# Design review: a minibinder against an HPt domain-containing protein

Target, an HPt domain-containing protein (the sequence may be one domain of it): MSISGSSAGDGSANGVCLPASGDPEDEQQDDSRETVLDLSVLRELEEELGGSGVAHNFARDYISIWEKRFRYLERSVEDNDPDAAMDAALSLKNSALMVGATRLAKLAIEVQRLVKCGDLAGVQQLLPAVARAGALTVRELKLGYLPPDS

Starting minibinder: NLEEDRERIRALVKDNPEARKRLIEAAREVIKEKSPKFASKTRKKVDEALEESLENDSIDDLEFIIKYLELILQ

Predicted structure:
Amino acid sequence: MSISGSSAGDGSANGVCLPASGDPEDEQQDDSRETVLDLSVLRELEEELGGSGVAHNFARDYISIWEKRFRYLERSVEDNDPDAAMDAALSLKNSALMVGATRLAKLAIEVQRLVKCGDLAGVQQLLPAVARAGALTVRELKLGYLPPDS
Amino acid sequence: NLEEDRERIRALVKDNPEARKRLIEAAREVIKEKSPKFASKTRKKVDEALEESLENDSIDDLEFIIKYLELILQ
């Protein structure tokens, strides 16, 4: 893995982000390598709670709310509303982290970064990947975690 | 109507930074009181999310965090 020498490091340089957002050349950094759902997150929650029922309910709630959460982000971008986009990005990120949706969480962190940079066009370019990662998360929760009584 | 009650709470918190701060502080105290039920990982995740919600004035995010706490405490 070569050091591509991103010259504009961190720091307080007005918070301008590198133009890595929405670049098609990022195909070699394919998000499909990131695990869709890390079940150890929900298993650890089950252990902490002494049972699986509450964790199952959390997963069911996550499934039921996913589309609304995505549409909120989508709408905030359509409306060119960075405050709403940040709110939606954080909501996507935190819910993904707590359910173990690692791929979606990584995408939501990138959305958060783009919003901080004022790059809502970059967010728009990520929306298909966000939608796919969320749909895969929902599918894996339904088929791989929750019992079939749905 | 539960959804109406949540919309009223959200509106109150959005227009009142002190109420929002007090809600976050109350949530942190609930987590601390229930510490033996939660591993430090869960407490840390929730506390970090609450701080981030406050820093960004994120209402939908805060609603998720509160609902998550409500669920895991029941």

All structures and binding outcomes here were computed, and none was measured.

Round 1. Predicted binding verdict, D60E in the binder: improved. In helix 4, D60 had packed against target Y72 and hydrogen-bonded to target S91 and, through the backbone, D87. The longer glutamate gave up the S91 bond, kept the rest and added packing on D87. Binder S58 and E52 gained hydrogen bonds to target D87 and N94 respectively, while E52 lost target Q112 and binder D61 lost D87 and S91. The benefit may have come from this wider rearrangement. D60E entered the working design.

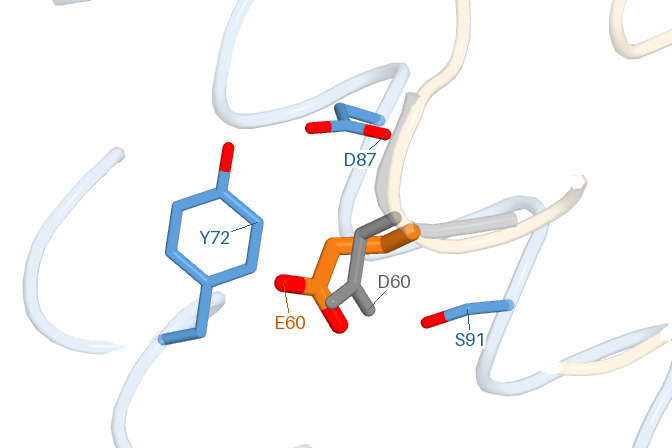
D60E beside target Y72, D87 and S91, with the old side chain gray, the new one orange and target residues blue. Each close-up shows one of several predicted models, with close polar atoms joined by dashes; the text follows the consensus of the predictions, so the two can differ.

Round 2. Here's what R43E did to the working design in the model: it kept affinity about the same. Neither residue at this helix 3 position touched the target consistently, which probably explains why a charge reversal mattered so little. It was not kept.

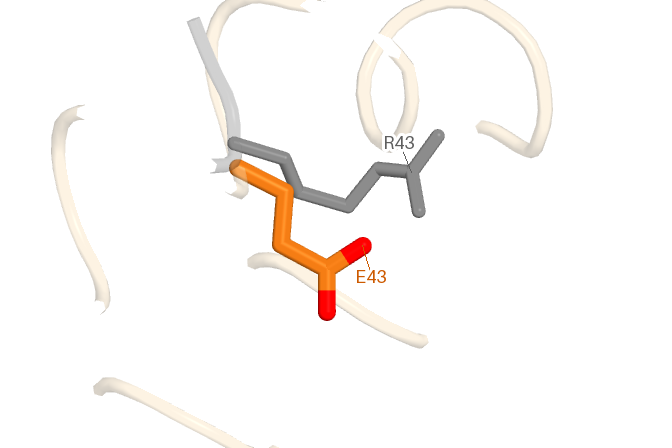
R43E, with no target residue close enough to draw.

Round 3. Logged F64Y. Predicted affinity for the target: much worse. From helix 4, F64 had packed against target F58, N94, S95 and M98. Tyrosine lost N94 and reached target R69 instead. A hydroxyl needs both room and a polar partner, and this partly hydrophobic site apparently suited the bare ring better. F64 stayed.

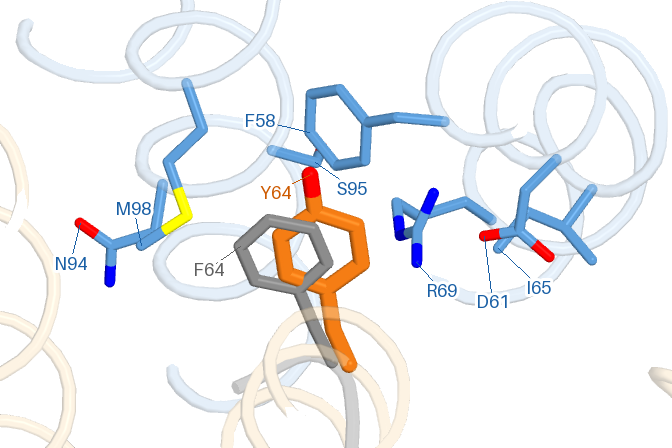
F64Y among target F58, R69, N94, S95 and M98.

Round 4. A49V was expected to weaken binding greatly. Both residues packed from helix 3 against target N94, but with valine, binder N56 and S58 lost packing on target M86 and D87 respectively, and binder E60 came near D87's like charge. The extra bulk may have shifted the helix at a tight spot. Alanine was retained.

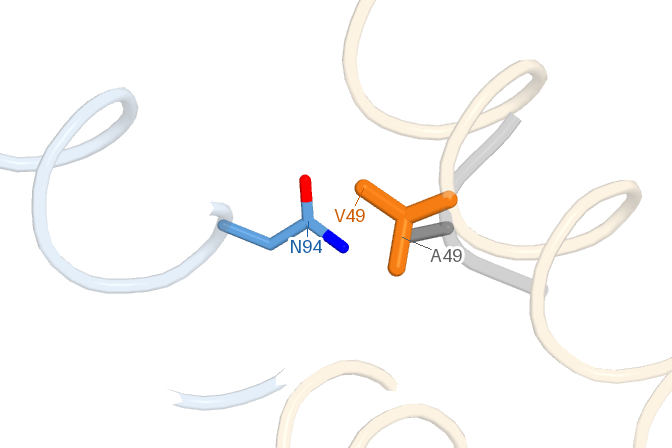
A49V next to target N94.

Round 5. Predicted binding verdict, S58I in the binder: sharply worsened. S58, in the loop before helix 4, had packed against target D87 and hydrogen-bonded to it. The isoleucine variant gave no reliable pose, so its contacts could not be read. Replacing a small hydroxyl side chain with a branched hydrocarbon beside a carboxylate was a plausible cause. It was dropped.

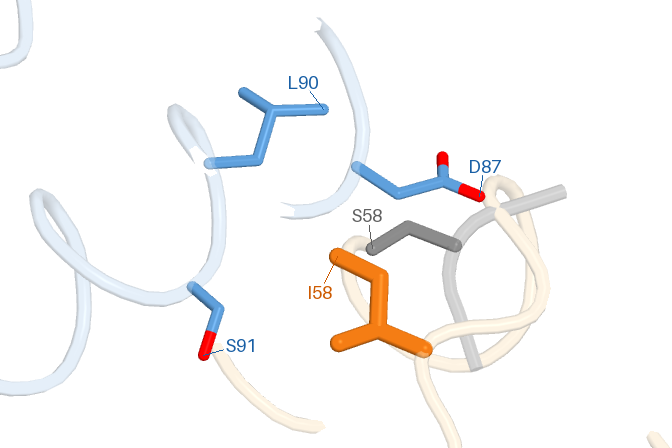
S58I near target D87, L90 and S91.

Round 6. E60Q lowered the working design's predicted affinity. Glutamine kept glutamate's packing on target Y72 and D87 and its backbone bond to D87. Binder S58, however, lost its hydrogen bond to D87, and binder D61 regained its starting contacts with target D87 and S91. Round 1's rearrangement was thus partly undone, suggesting that it needed charge as well as length. E60 stayed.

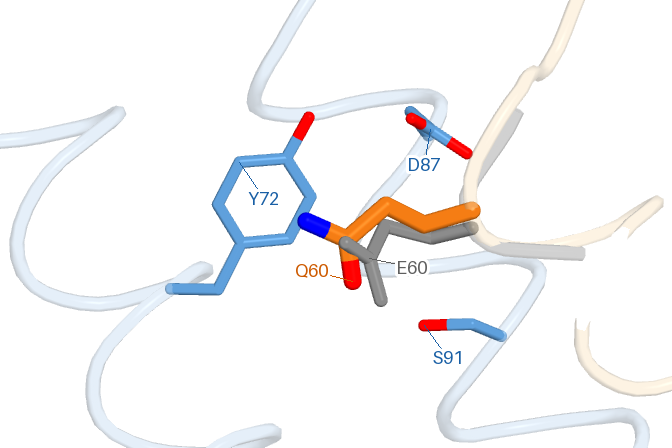
E60Q beside target Y72, D87 and S91.

Round 7. Logged I72G. Computed affinity for the target: far lower. Near the end of helix 4, I72 had packed on target L49, whereas glycine only grazed target V54. Binder K45 also lost target M98. Glycine removes hydrophobic surface and tends to destabilize helices, and either effect could have contributed. The mutation was discarded.

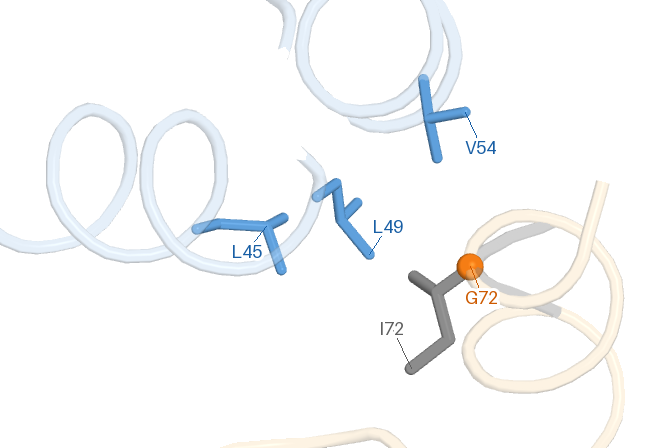
I72G near target L45, L49 and V54.

Round 8. A39L was expected to leave binding about as it was. Both versions of this loop residue packed on target E48 and hydrogen-bonded to it through the backbone. The larger side chain found no new partner, and the working design kept alanine.

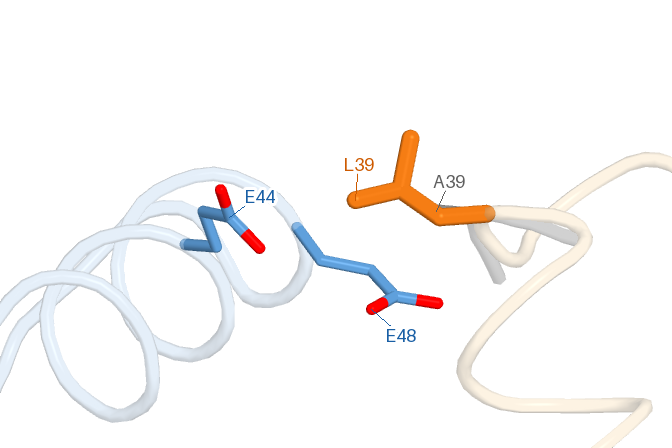
A39L beside target E44 and E48.

Round 9. Predicted binding verdict, L2R in the binder: steady. L2, in helix 1, had rested against target D61. Arginine could in principle pair with that aspartate, but it made no lasting contact. The leucine's packing therefore seemed to contribute little. L2R was not adopted.

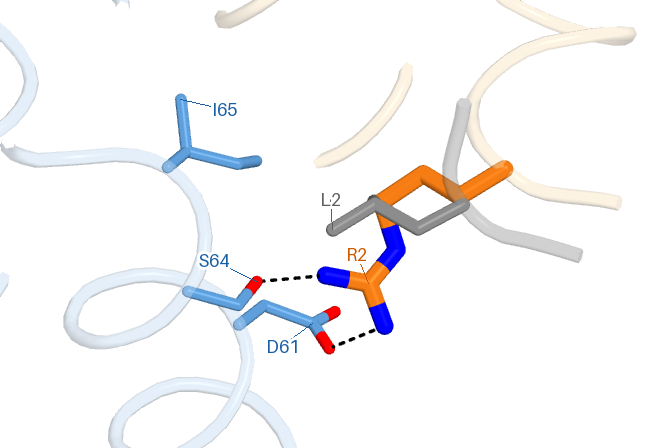
L2R near target D61, S64 and I65.

Round 10. Here's what R6L did in the model: it lowered affinity. From helix 1, R6 had packed on target I65 while lying near the like charge of target K68. Leucine removed that apparent repulsion but no longer engaged the target. Binder S58's bond and E60's packing with target D87 also disappeared, so the cost may have involved a shift in pose. R6 stayed.

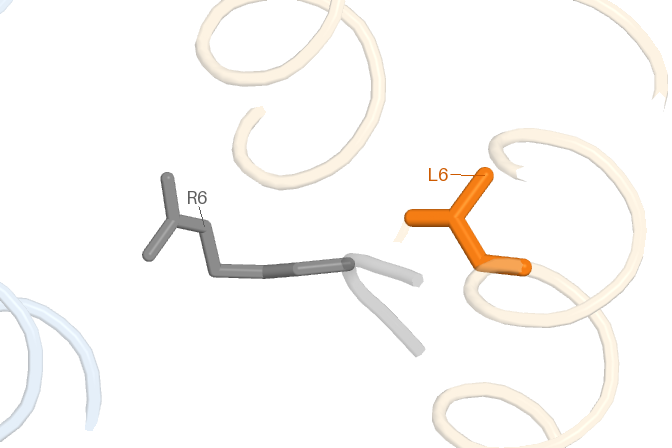
R6L with the old binder laid onto the new pose and no target residue close enough to draw.

Round 11. Logged E3Q. Predicted affinity for the target: maintained. E3, in helix 1, had formed a salt bridge with target K68, which the neutral glutamine only brushed. Salt bridges at an interface's edge compete with water, and this one appeared dispensable. The working design was unchanged.

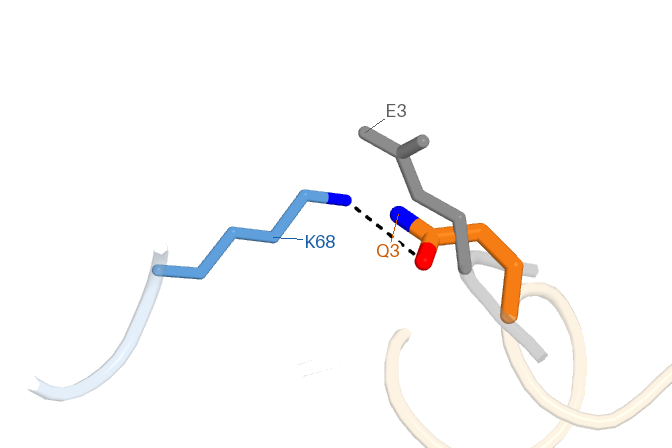
E3Q next to target K68.

Round 12. E3Y was expected to make little difference to binding. Tyrosine also gave up the salt bridge to target K68 and made only glancing contact with target S64. Together with round 11, this suggested a tolerant position. E3 remained.

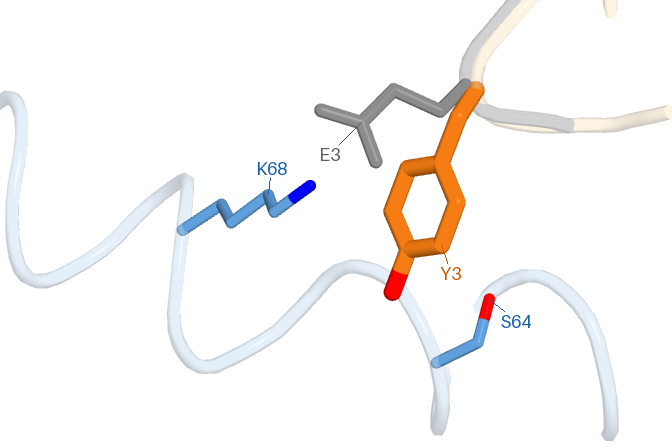
E3Y near target S64 and K68.

Round 13. Predicted binding verdict, D61H in the binder: worsened. In helix 4, binder D61 had packed on target L90 and hydrogen-bonded to target N94. Histidine kept both and added packing on N94 and backbone bonds to target D87 and S91. However, binder S58 lost its bond to D87, and binder E3 its salt bridge. Fitting the ring may have disturbed neighboring contacts. It was not kept.

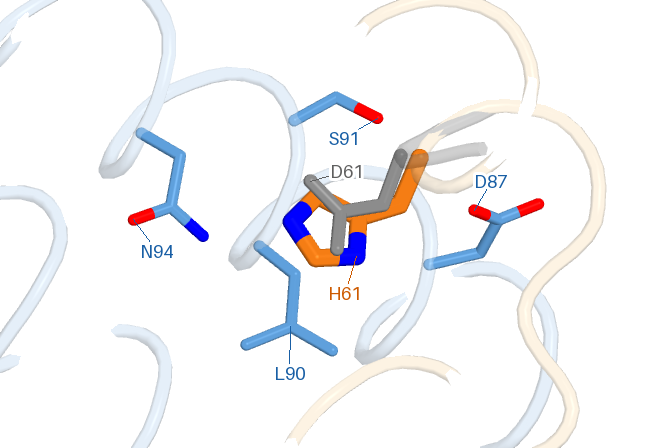
D61H among target D87, L90, S91 and N94.

Round 14. E52T greatly lowered the working design's predicted affinity. From helix 3, E52 had packed on target L90, formed a salt bridge with target K93 and hydrogen-bonded to target N94. No trustworthy pose emerged for the threonine variant. Short and uncharged, threonine presumably could not fill those roles. E52 stayed.

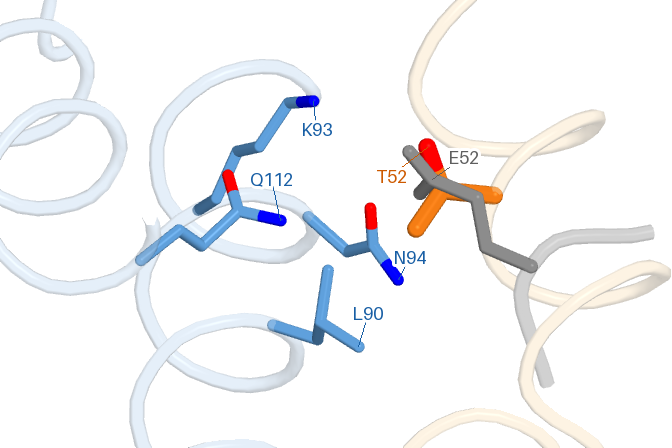
E52T near target L90, K93, N94 and Q112.

Round 15. Logged R43K. Modelled affinity for the target: essentially unchanged. Like arginine and glutamate, lysine made no consistent target contact here. Elsewhere, binder R6 left target K68 for a salt bridge with target D61, without evident benefit. The mutation was set aside.

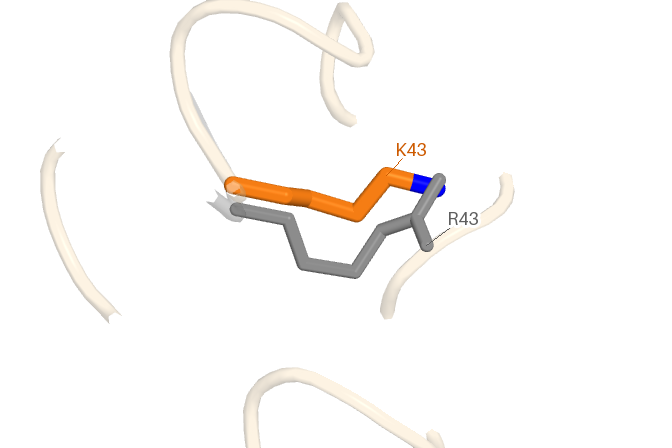
R43K, with no target residue near enough to show.

Round 16. F64D was expected to weaken binding severely. Aspartate formed a salt bridge with target R69 and a hydrogen bond to target S91, but lost all of the ring's packing on target F58, N94, S95 and M98. Binder E52 and S58 also lost the bonds gained in round 1. Polar contacts apparently could not replace a well-fitted hydrophobic group, and F64 was retained.

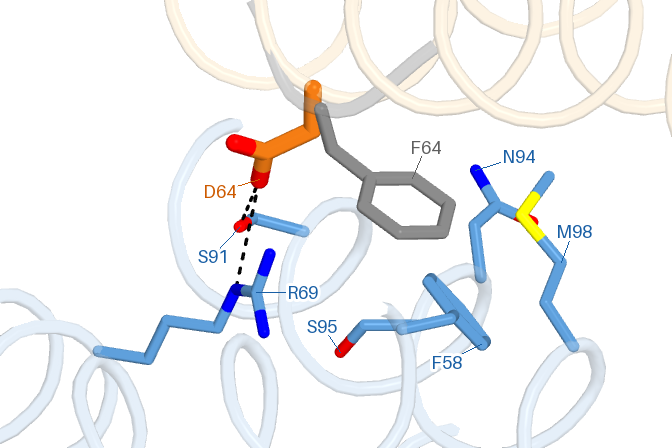
F64D among target F58, R69, S91, N94, S95 and M98.

Round 17. Predicted binding verdict, A49Y in the binder: much worsened. Tyrosine kept alanine's contact with target N94 and extended to target L97 and M98, while binder A39 lost its backbone bond to target E48. These contacts did not explain so large a drop, though the similar result with valine pointed to a size limit. A49 stayed.

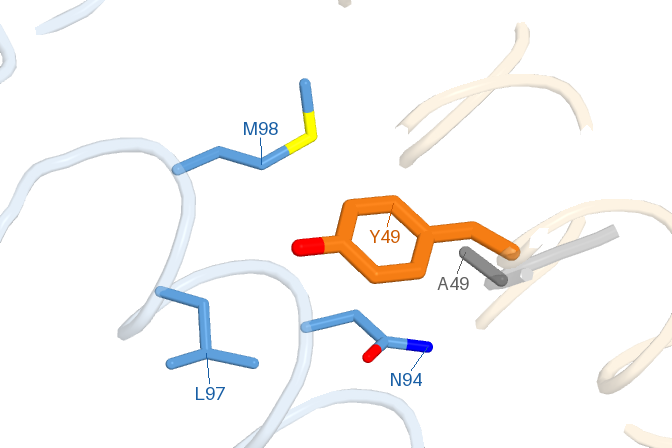
A49Y beside target N94, L97 and M98.

Round 18. Here's what binder D61V did in the model: it left affinity roughly unchanged. Valine preserved the packing on target L90 and lost the hydrogen bond to target N94. Neither that bond nor the charge seemed essential, which made bulk the likelier problem with histidine. D61V was not carried forward.

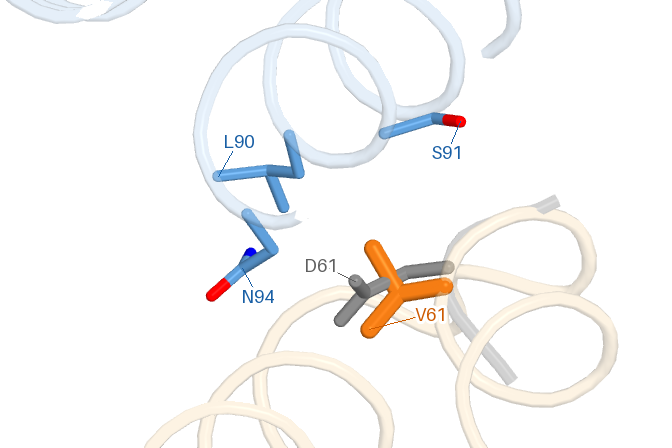
D61V near target L90, S91 and N94.

Round 19. Logged T42R. Predicted affinity for the target: improved. From helix 3, T42 had hydrogen-bonded to target E48. Arginine made a salt bridge with E48 and packed against both it and target L45. Binder A39 lost its E48 contacts, while binder L71 gained packing on target V54 and N57. A long, positively charged side chain probably suited this mixed hydrophobic and acidic patch. T42R joined the working design.

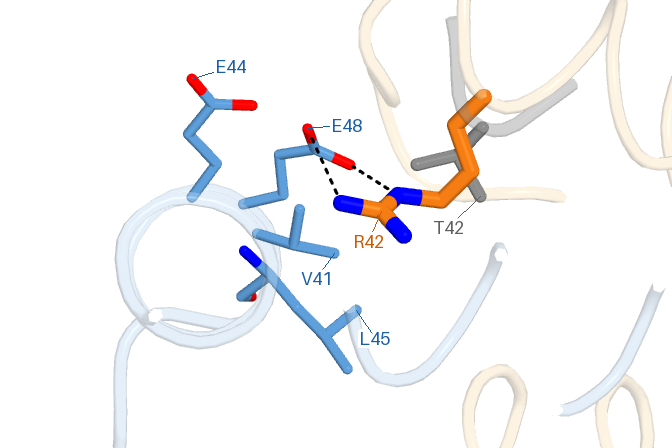
T42R beside target V41, E44, L45 and E48.

The best design carried D60E and T42R. It had a confidently modelled interface and was predicted to bind far better than the starting minibinder.

Final sequence: NLEEDRERIRALVKDNPEARKRLIEAAREVIKEKSPKFASKRRKKVDEALEESLENDSIEDLEFIIKYLELILQ

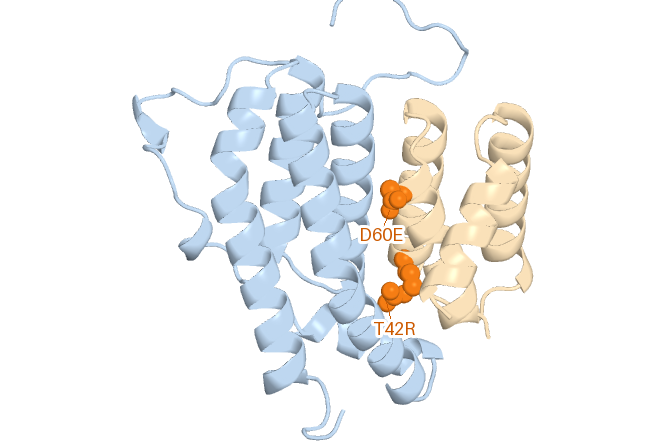
The whole final complex, with the target pale blue, the binder pale orange and the side chains that differ from the start as orange spheres.

The predictions favored a binder whose helices 3 and 4 carried the interface. On helix 4, they favored phenylalanine at 64 against target F58 and M98, and isoleucine over glycine at 72. Binder Y68 and L71 extended the packing on target F58 but were never varied. On helix 3, they favored arginine at 42 for target L45 and E48, alanine at 49 against target N94, and glutamate at 52 for target L90, K93 and N94.

Around target D87, the predictions favored serine at binder position 58, glutamate at 60 and a compact residue, aspartate or valine, at 61. Arginine was preferred to leucine at binder position 6, while positions 2, 3, 39 and 43 tolerated the mutations tried. The changes to avoid in the binder, by these predictions, were added bulk at 49, 58 or 61, a polar group at 64, and loss of the acid at 52 or 60, even where the replacement offered new contacts.